# Sequence changes in a minibinder against a PH domain-containing protein

The target is a PH domain-containing protein from Eupercaria.

Target sequence: MSKLDEHGKWRKHWFVLCDTSLRYYRDIEAEELNDLDGEIDLASCVNVSDCEVEKNYGLQIQTKRAVFTLSAMTSRIQRNWVKLLKQAIQYNLQ

Starting binder sequence: SNLSSSIPITFRIITSSGDAINYELNFENEDEAIKELTLDVNEVIDILDDLTPKEKEKKKKEYAEIIKKAVKAGKKTITLLIGKGGVEAKLQ

Backbone model:
């Protein structure tokens, strides 16, 4: 997927959904080296929703501190990610 | 009941445009897994700009067969490299 950065530019990342966080790396090699581009704490997440974007199929992850805008290359990939993220957020709510 | 209701598969796609996906899906049965993963791949192939319609149809048939074979063989991870080159897959 791609993520919208703080300058309004789309950046490609390798996203890995972990038990407590959504981690993202430049590519698979960066994951192997544990060289993160960033991390979203699932316990801080309050909502995940569809989002209309100019490029591809968008979703937003709302946290207590920030909103993250992502895009998937197909509608089915976007739907799969929204479902998985909603499940992961629910698991981390207590 | 629980044995027939959950097939976890890690699904990874890397495209010639440099887009990549990685997620784990749970399926109720092999037929559902084959159907859903094939539909996911077909949508990825359809959006590739470096393939002709004829090349896209050939790729869809090739990856559909790979997905079917991998799911029936009980593979846990399916990694597909999709682009202009030959068919590349890693099945674990």

All structures and effects on binding described here are computed predictions, not measurements.

## 1. S17V, D19K, N22V and Y23N

In the binder, S17 makes a backbone hydrogen bond to target K12, D19 touches target M73, and N22 touches target W14. Binder Y23 lies against target N80, W81 and L84, hydrogen-bonding to N80. Versus the parent sequence, here the starting design, this variant is probably a much weaker binder. No reliable complex emerges. Losing the broad tyrosine ring may contribute, although the changes cannot be separated.

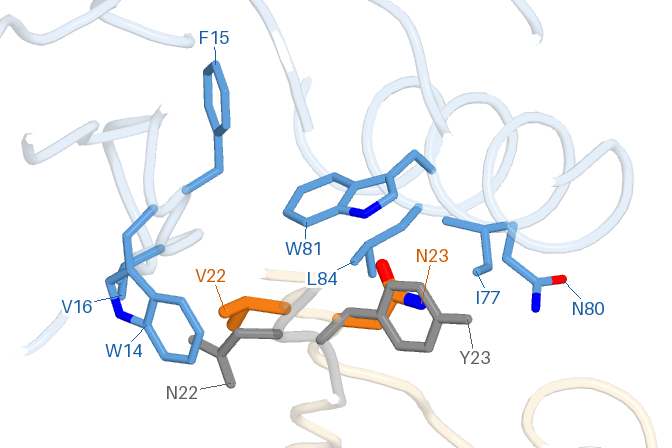
Binder Y23N and N22V near target W14, N80, W81 and L84, with old side chains gray, new ones orange and target residues blue. Only one of the repeated predictions is pictured each time, with dashes for its possible hydrogen bonds; the text follows the consensus of the predictions, so the two can differ.

## 2. E24A and E43L

Binder E24 only grazes target L84, whereas binder E43 hydrogen-bonds to target T74 and the R76 backbone. The variant is likely a far poorer binder than the parent sequence. Its placement is uncertain, plausibly because a leucine side chain cannot accept those hydrogen bonds.

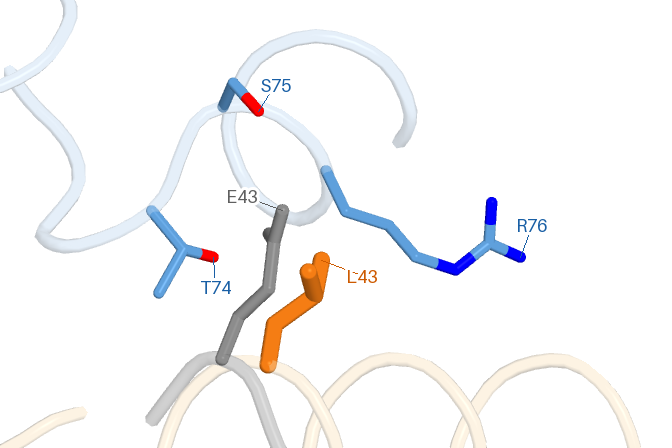
Binder E43L beside target T74, S75 and R76.

## 3. A20T, Y23W, E24F and E43K

Binder A20 pairs its backbone with target M1 and touches target W14. Binder Y23 and E24 face the target helix bearing L84, and binder E43 meets target T74 and R76. In essence, these changes push predicted binding sharply downward. No dependable pose is found. Lysine may be repelled by target R76, and the larger rings may fit poorly.

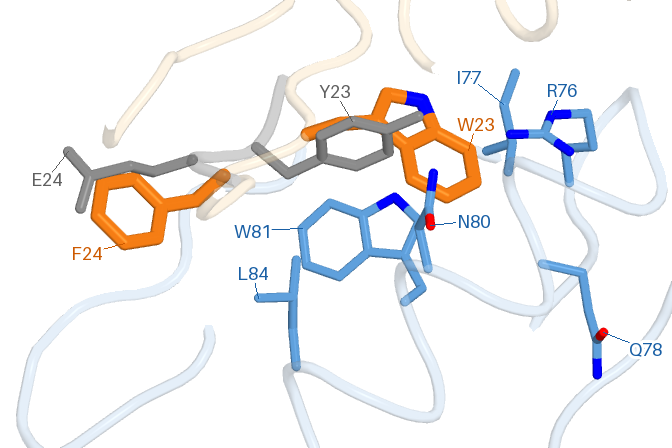
Binder Y23W and E24F, laid onto the parent's pose, near target N80, W81 and L84.

## 4. R12H, A20E, N22W and E36Y

Binder R12, A20 and N22 all rest against target W14, while binder E36 forms a salt bridge with target R76. Relative to the parent sequence, the changes seem to strongly disfavor complex formation. The variant has no clear docking position. Both the lost charge pair and crowding around W14 could be responsible.

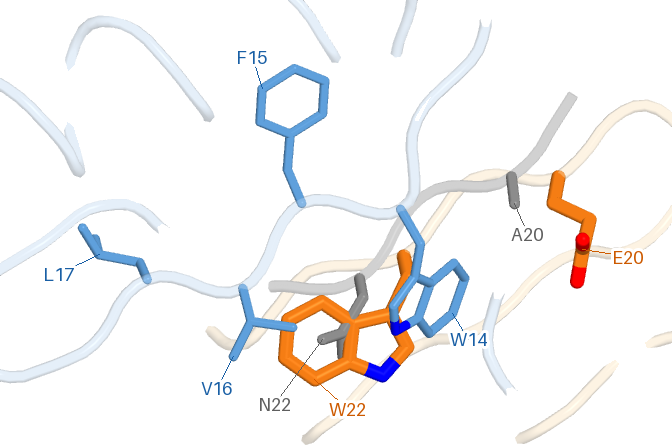
Binder N22W and A20E near target W14, F15 and V16.

## 5. R12I, I21V, L25M and E36R

Binder R12, I21 and L25 touch target W14, I77 and N80, respectively, and binder E36 pairs with target R76. As a result of these changes, predicted affinity decreases steeply. The modelled complex is unreliable. Replacing an attractive charge pair with two arginines is a plausible cause, but it is not tested alone.

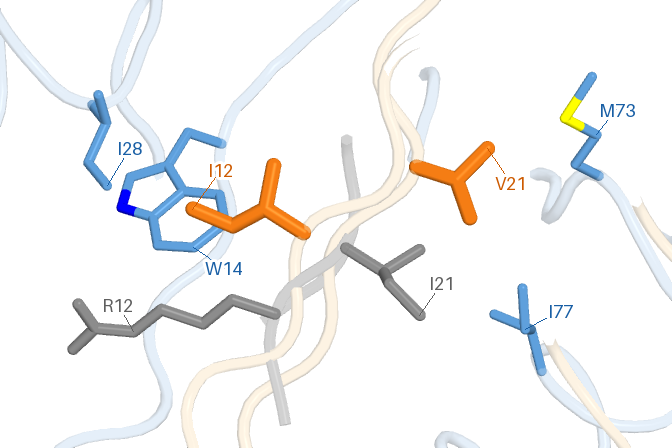
Binder I21V and R12I with target W14, I28, M73 and I77.

## 6. R12N and E36K

This pair alters binder R12, which lies on target W14, and binder E36, a salt-bridge partner of target R76. Versus the parent sequence, the variant is probably a far weaker binder. Again no convincing pose forms. Lysine reverses the charge facing R76, while asparagine offers a shorter side chain to cover the tryptophan; either could matter.

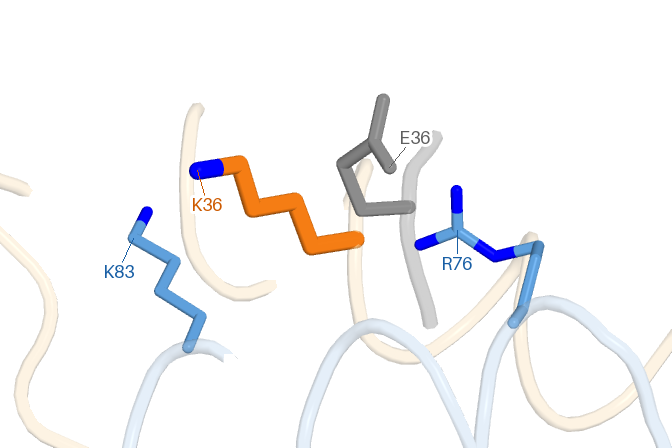
Binder E36K near target R76 and K83.

## 7. G18Q, D19G, Y23W and E24L

Binder G18 and E24 only brush target K12 and L84. Binder D19 contacts target M73, and binder Y23 hydrogen-bonds to target N80. The result is likely a much poorer binder than the parent sequence. Its orientation is unresolved. Tryptophan lacks the tyrosine hydroxyl, and moving the flexible glycine may disturb the start of the binder's second strand.

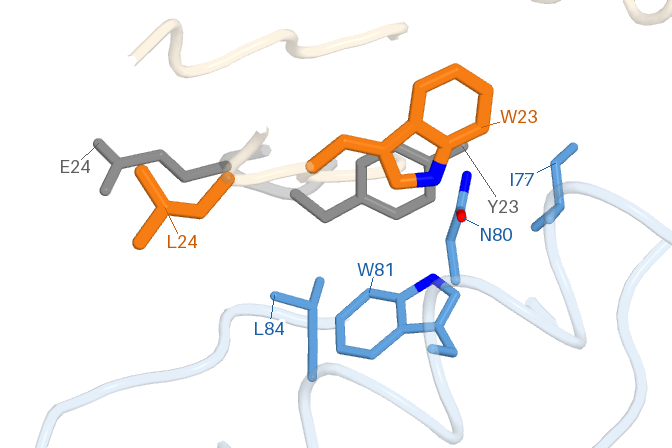
Binder Y23W and E24L beside target I77, N80, W81 and L84.

## 8. A20Y and I21M

Binder A20 bonds to the target M1 backbone and touches target W14, while binder I21 packs against target I77. Together, the changes drive expected binding far downward. Yet both new residues keep these contacts, and binder I47 additionally reaches target T74. The contacts do not explain the decline, although tyrosine may be too bulky here.

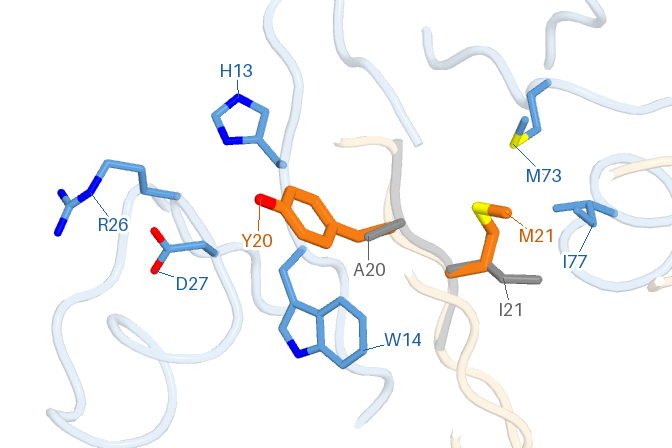
Binder A20Y and I21M among target H13, W14, M73 and I77.

## 9. R12E, Y23K, L25I and L39F

Binder R12 contacts target W14, binder Y23 and L25 meet target N80, and binder L39 lies along target R76. Relative to the parent sequence, this set appears to weigh heavily against complex formation. No trustworthy pose remains. One possibility is that a charged lysine poorly replaces the ring against target W81 and L84.

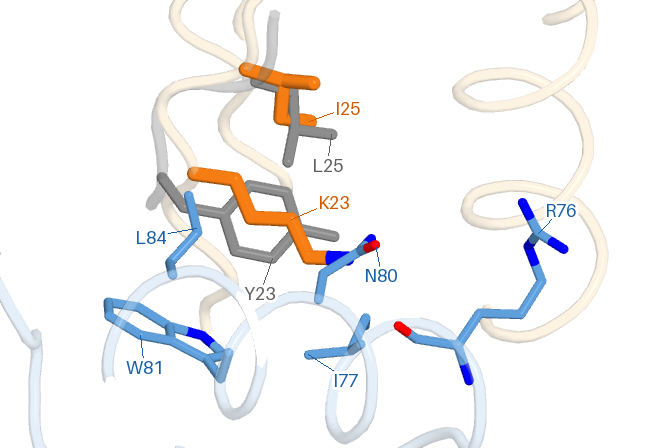
Binder Y23K and L25I, laid onto the parent's pose, near target N80, W81 and L84.

## 10. A20S and I47V

Binder A20 sits against target W14 and bonds to the M1 backbone; binder I47 touches target M73. With these changes, predicted affinity increases greatly, and both are carried into the parent sequence.

Both positions keep their contacts, and binder S20 adds a hydrogen bond to the target H13 backbone. Binder D19 gains one to the target M1 backbone, binder I14 shifts from target I28 to W14, and binder E43 loses its bond to target T74. Serine may help by supplying a hydroxyl with little added bulk, though its effect is not isolated from that of I47V.

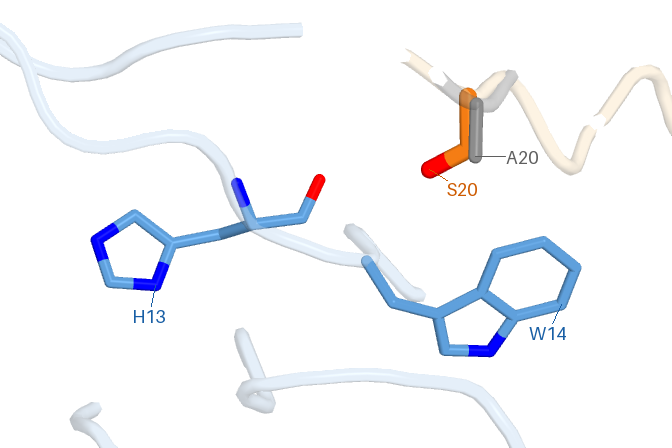
Binder A20S beside target H13 and W14.

## 11. R12K and D40E

Binder R12 rests on target W14, and binder D40 makes a salt bridge with target R76 and a hydrogen bond to target N80. Versus the parent sequence, the variant is probably a much weaker binder. It cannot be placed reliably. Since both changes preserve charge, side-chain length or shape seems to matter at one or both positions.

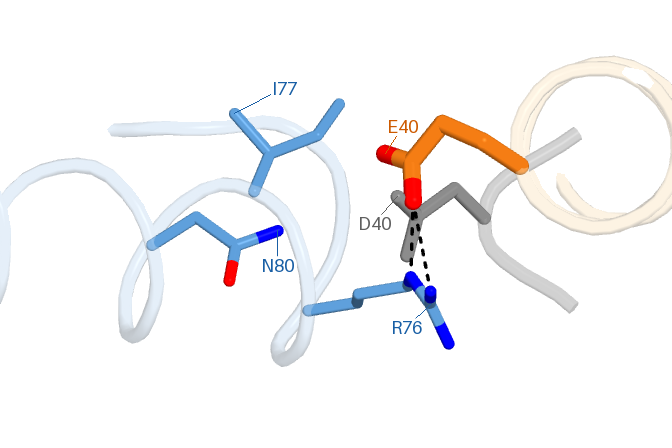
Binder D40E with target R76, I77 and N80.

## 12. L39E and V47I

Binder L39 lies against target R76, and binder V47 against target M73. This variant is likely on par with the parent sequence, which is retained. Both contacts persist, and binder E39 adds a salt bridge to R76. Another acid may add little where several already surround the arginine, or the two changes may offset each other.

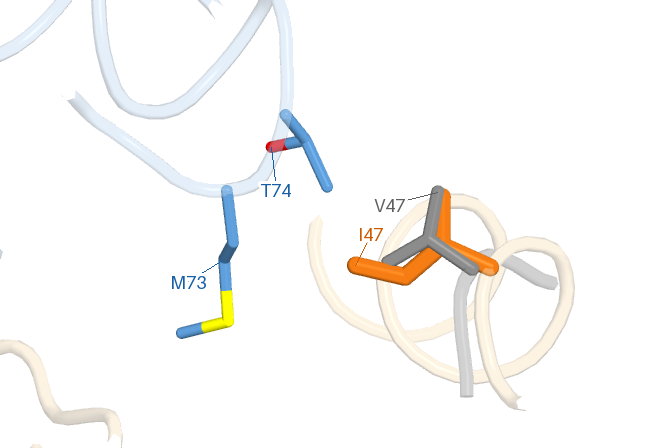
Binder V47I near target M73 and T74.

## 13. R12F, S20L, E36I and E43D

Binder R12 and S20 touch target W14, with S20 also bonding to the target M1 and H13 backbones. Binder E36 and E43 both engage target R76. Overall, the changes push predicted binding sharply downward. No credible complex is obtained. Losing the serine hydroxyl and one acid, while shortening another, probably strips polar contacts from both patches.

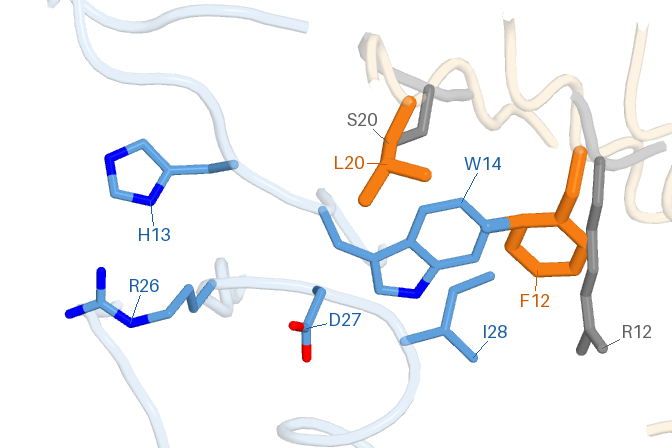
Binder S20L and R12F near target H13, W14 and I28.

## 14. S4P, F11L, I21V and T77I

Binder I21 packs against target I77, whereas binder S4, F11 and T77 have no persistent target contact. Relative to the parent sequence, the changes seem to favor complex formation, and all four are carried forward.

Binder V21 still touches target I77. Binder Y23 now reaches that residue too, binder L25 reaches target L84, and binder N22 hydrogen-bonds to the target F15 backbone. The second strand may settle more closely, through the smaller valine or adjustments within the binder. I21V also appears in the poorly predicted variant 5, so it guarantees no gain.

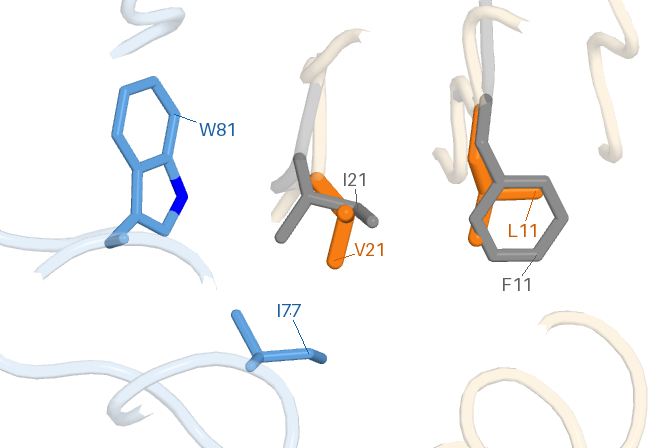
Binder I21V and F11L with target I77 and W81.

## 15. N22Y, L25S, D40E and E43H

Binder N22 contacts target W14 and F15, and binder L25 covers target N80 and L84. Binder D40 and E43 both engage target R76. Following these changes, expected affinity falls steeply. The pose becomes uncertain. D40E is shared with variant 11 and may be poorly tolerated, but the lost leucine packing or E43 charge could equally contribute.

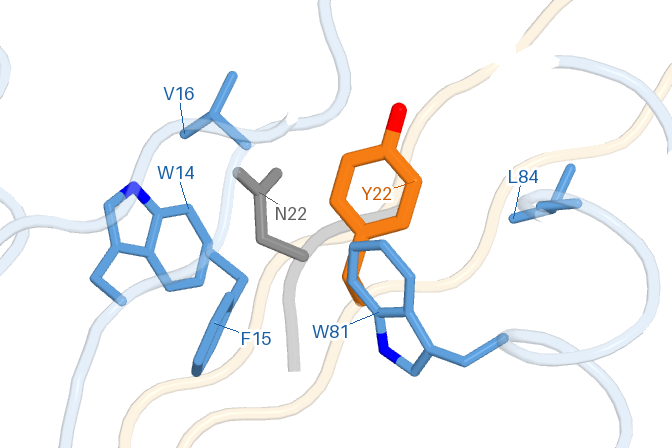
Binder N22Y near target W14, F15 and V16.

## 16. Y23L and L39I

Binder Y23 spans target I77, N80, W81 and L84 and hydrogen-bonds to N80; binder L39 touches target R76. Versus the parent sequence, this variant is probably the weaker binder.

Binder I39 keeps its contact, but binder L23 loses L84 and the hydrogen bond. Binder L25 also leaves target L84, binder I14 leaves target W14, and binder D19 trades its bond to target M1 for a salt bridge with target K12. Leucine seems to reproduce only part of the tyrosine's packing and none of its polar function.

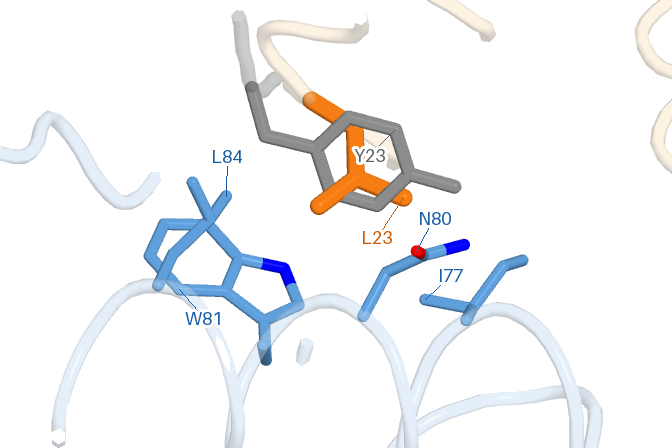
Binder Y23L against target I77, N80, W81 and L84.

## 17. S20V and L39F

Binder S20 bonds to the target M1 and H13 backbones beside W14, and binder L39 flanks target R76. The variant is likely a far poorer binder than the parent sequence. No well-defined complex results. Valine is branched and lacks the hydroxyl, but L39F, also present in variant 9, may itself fit badly.

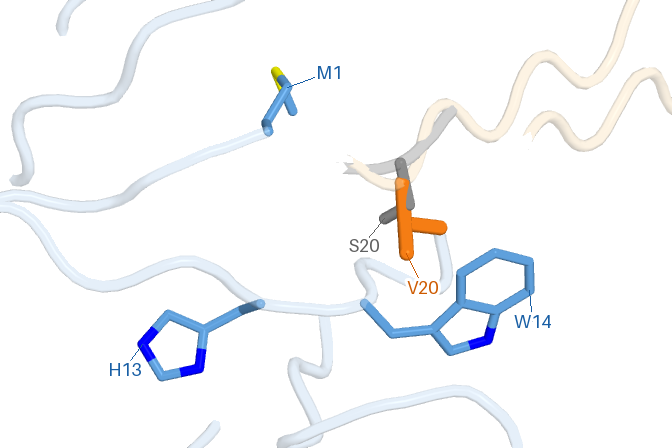
Binder S20V, laid onto the parent's pose, with target M1, H13 and W14.

## 18. Y23K, L39K, E43K and L48D

Binder Y23 covers the target surface around W81, binder L39 and E43 meet target R76, and binder L48 skims target M73. Collectively, the changes send predicted binding far downward. The variant finds no reliable position. New lysines near R76 probably introduce repulsion, compounding the loss of the aromatic ring.

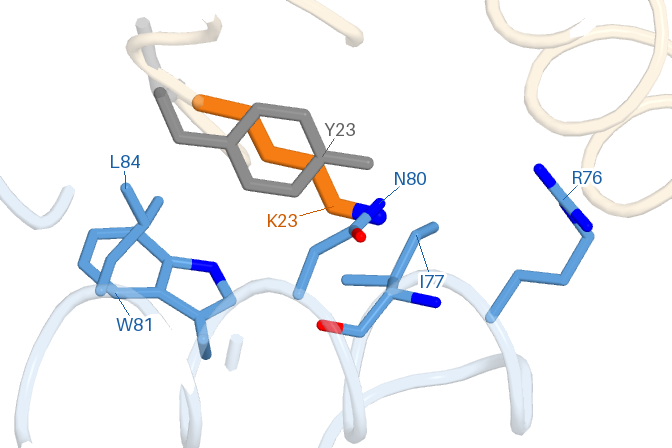
Binder Y23K, laid onto the parent's pose, near target R76, N80, W81 and L84.

## The final design and the target's preferences

The best design is variant 14, which carries S4P, F11L, A20S, I21V, I47V and T77I. Its interface is modelled with confidence, and it is predicted to bind far better than the starting design.

Final binder sequence: SNLPSSIPITLRIITSSGDSVNYELNFENEDEAIKELTLDVNEVIDVLDDLTPKEKEKKKKEYAEIIKKAVKAGKKIITLLIGKGGVEAKLQ

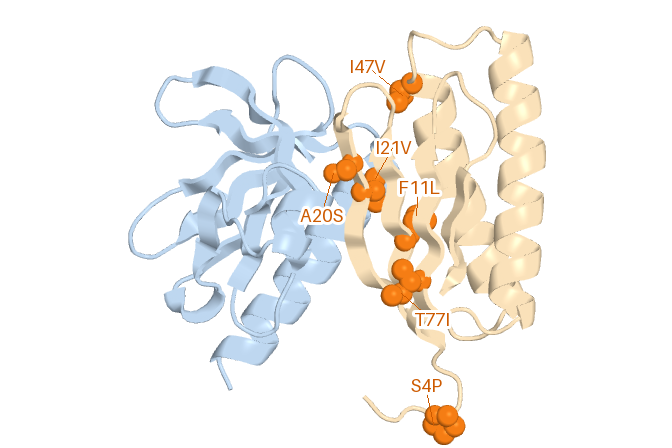
The final complex, with the target pale blue, the binder pale orange and side chains that differ from the start as orange spheres.

Because every variant combines changes, preferences at single positions are inferences. Along the target strand bearing H13, W14 and F15, the predictions favor a small residue at binder position 20, ideally serine, which hydrogen-bonds to the backbone. Binder R12, I14 and N22 complete the packing around W14. Every variant with a larger residue at 20, or a replacement at 12 or 22, is predicted to bind much more weakly.

Against target I77, N80, W81 and L84, the predictions favor tyrosine at binder position 23, combining broad packing with a hydrogen bond, flanked by valine at 21 and leucine at 25. At target M73, valine or isoleucine appears suitable at binder position 47, alongside T15 and V44.

Around target R76, the predictions favor the binder acids E36, D40 and E43 at their original lengths, with leucine or glutamate at 39. They argue against positive charges near this arginine, phenylalanine at binder position 39, added bulk at 20 and replacing the tyrosine at 23.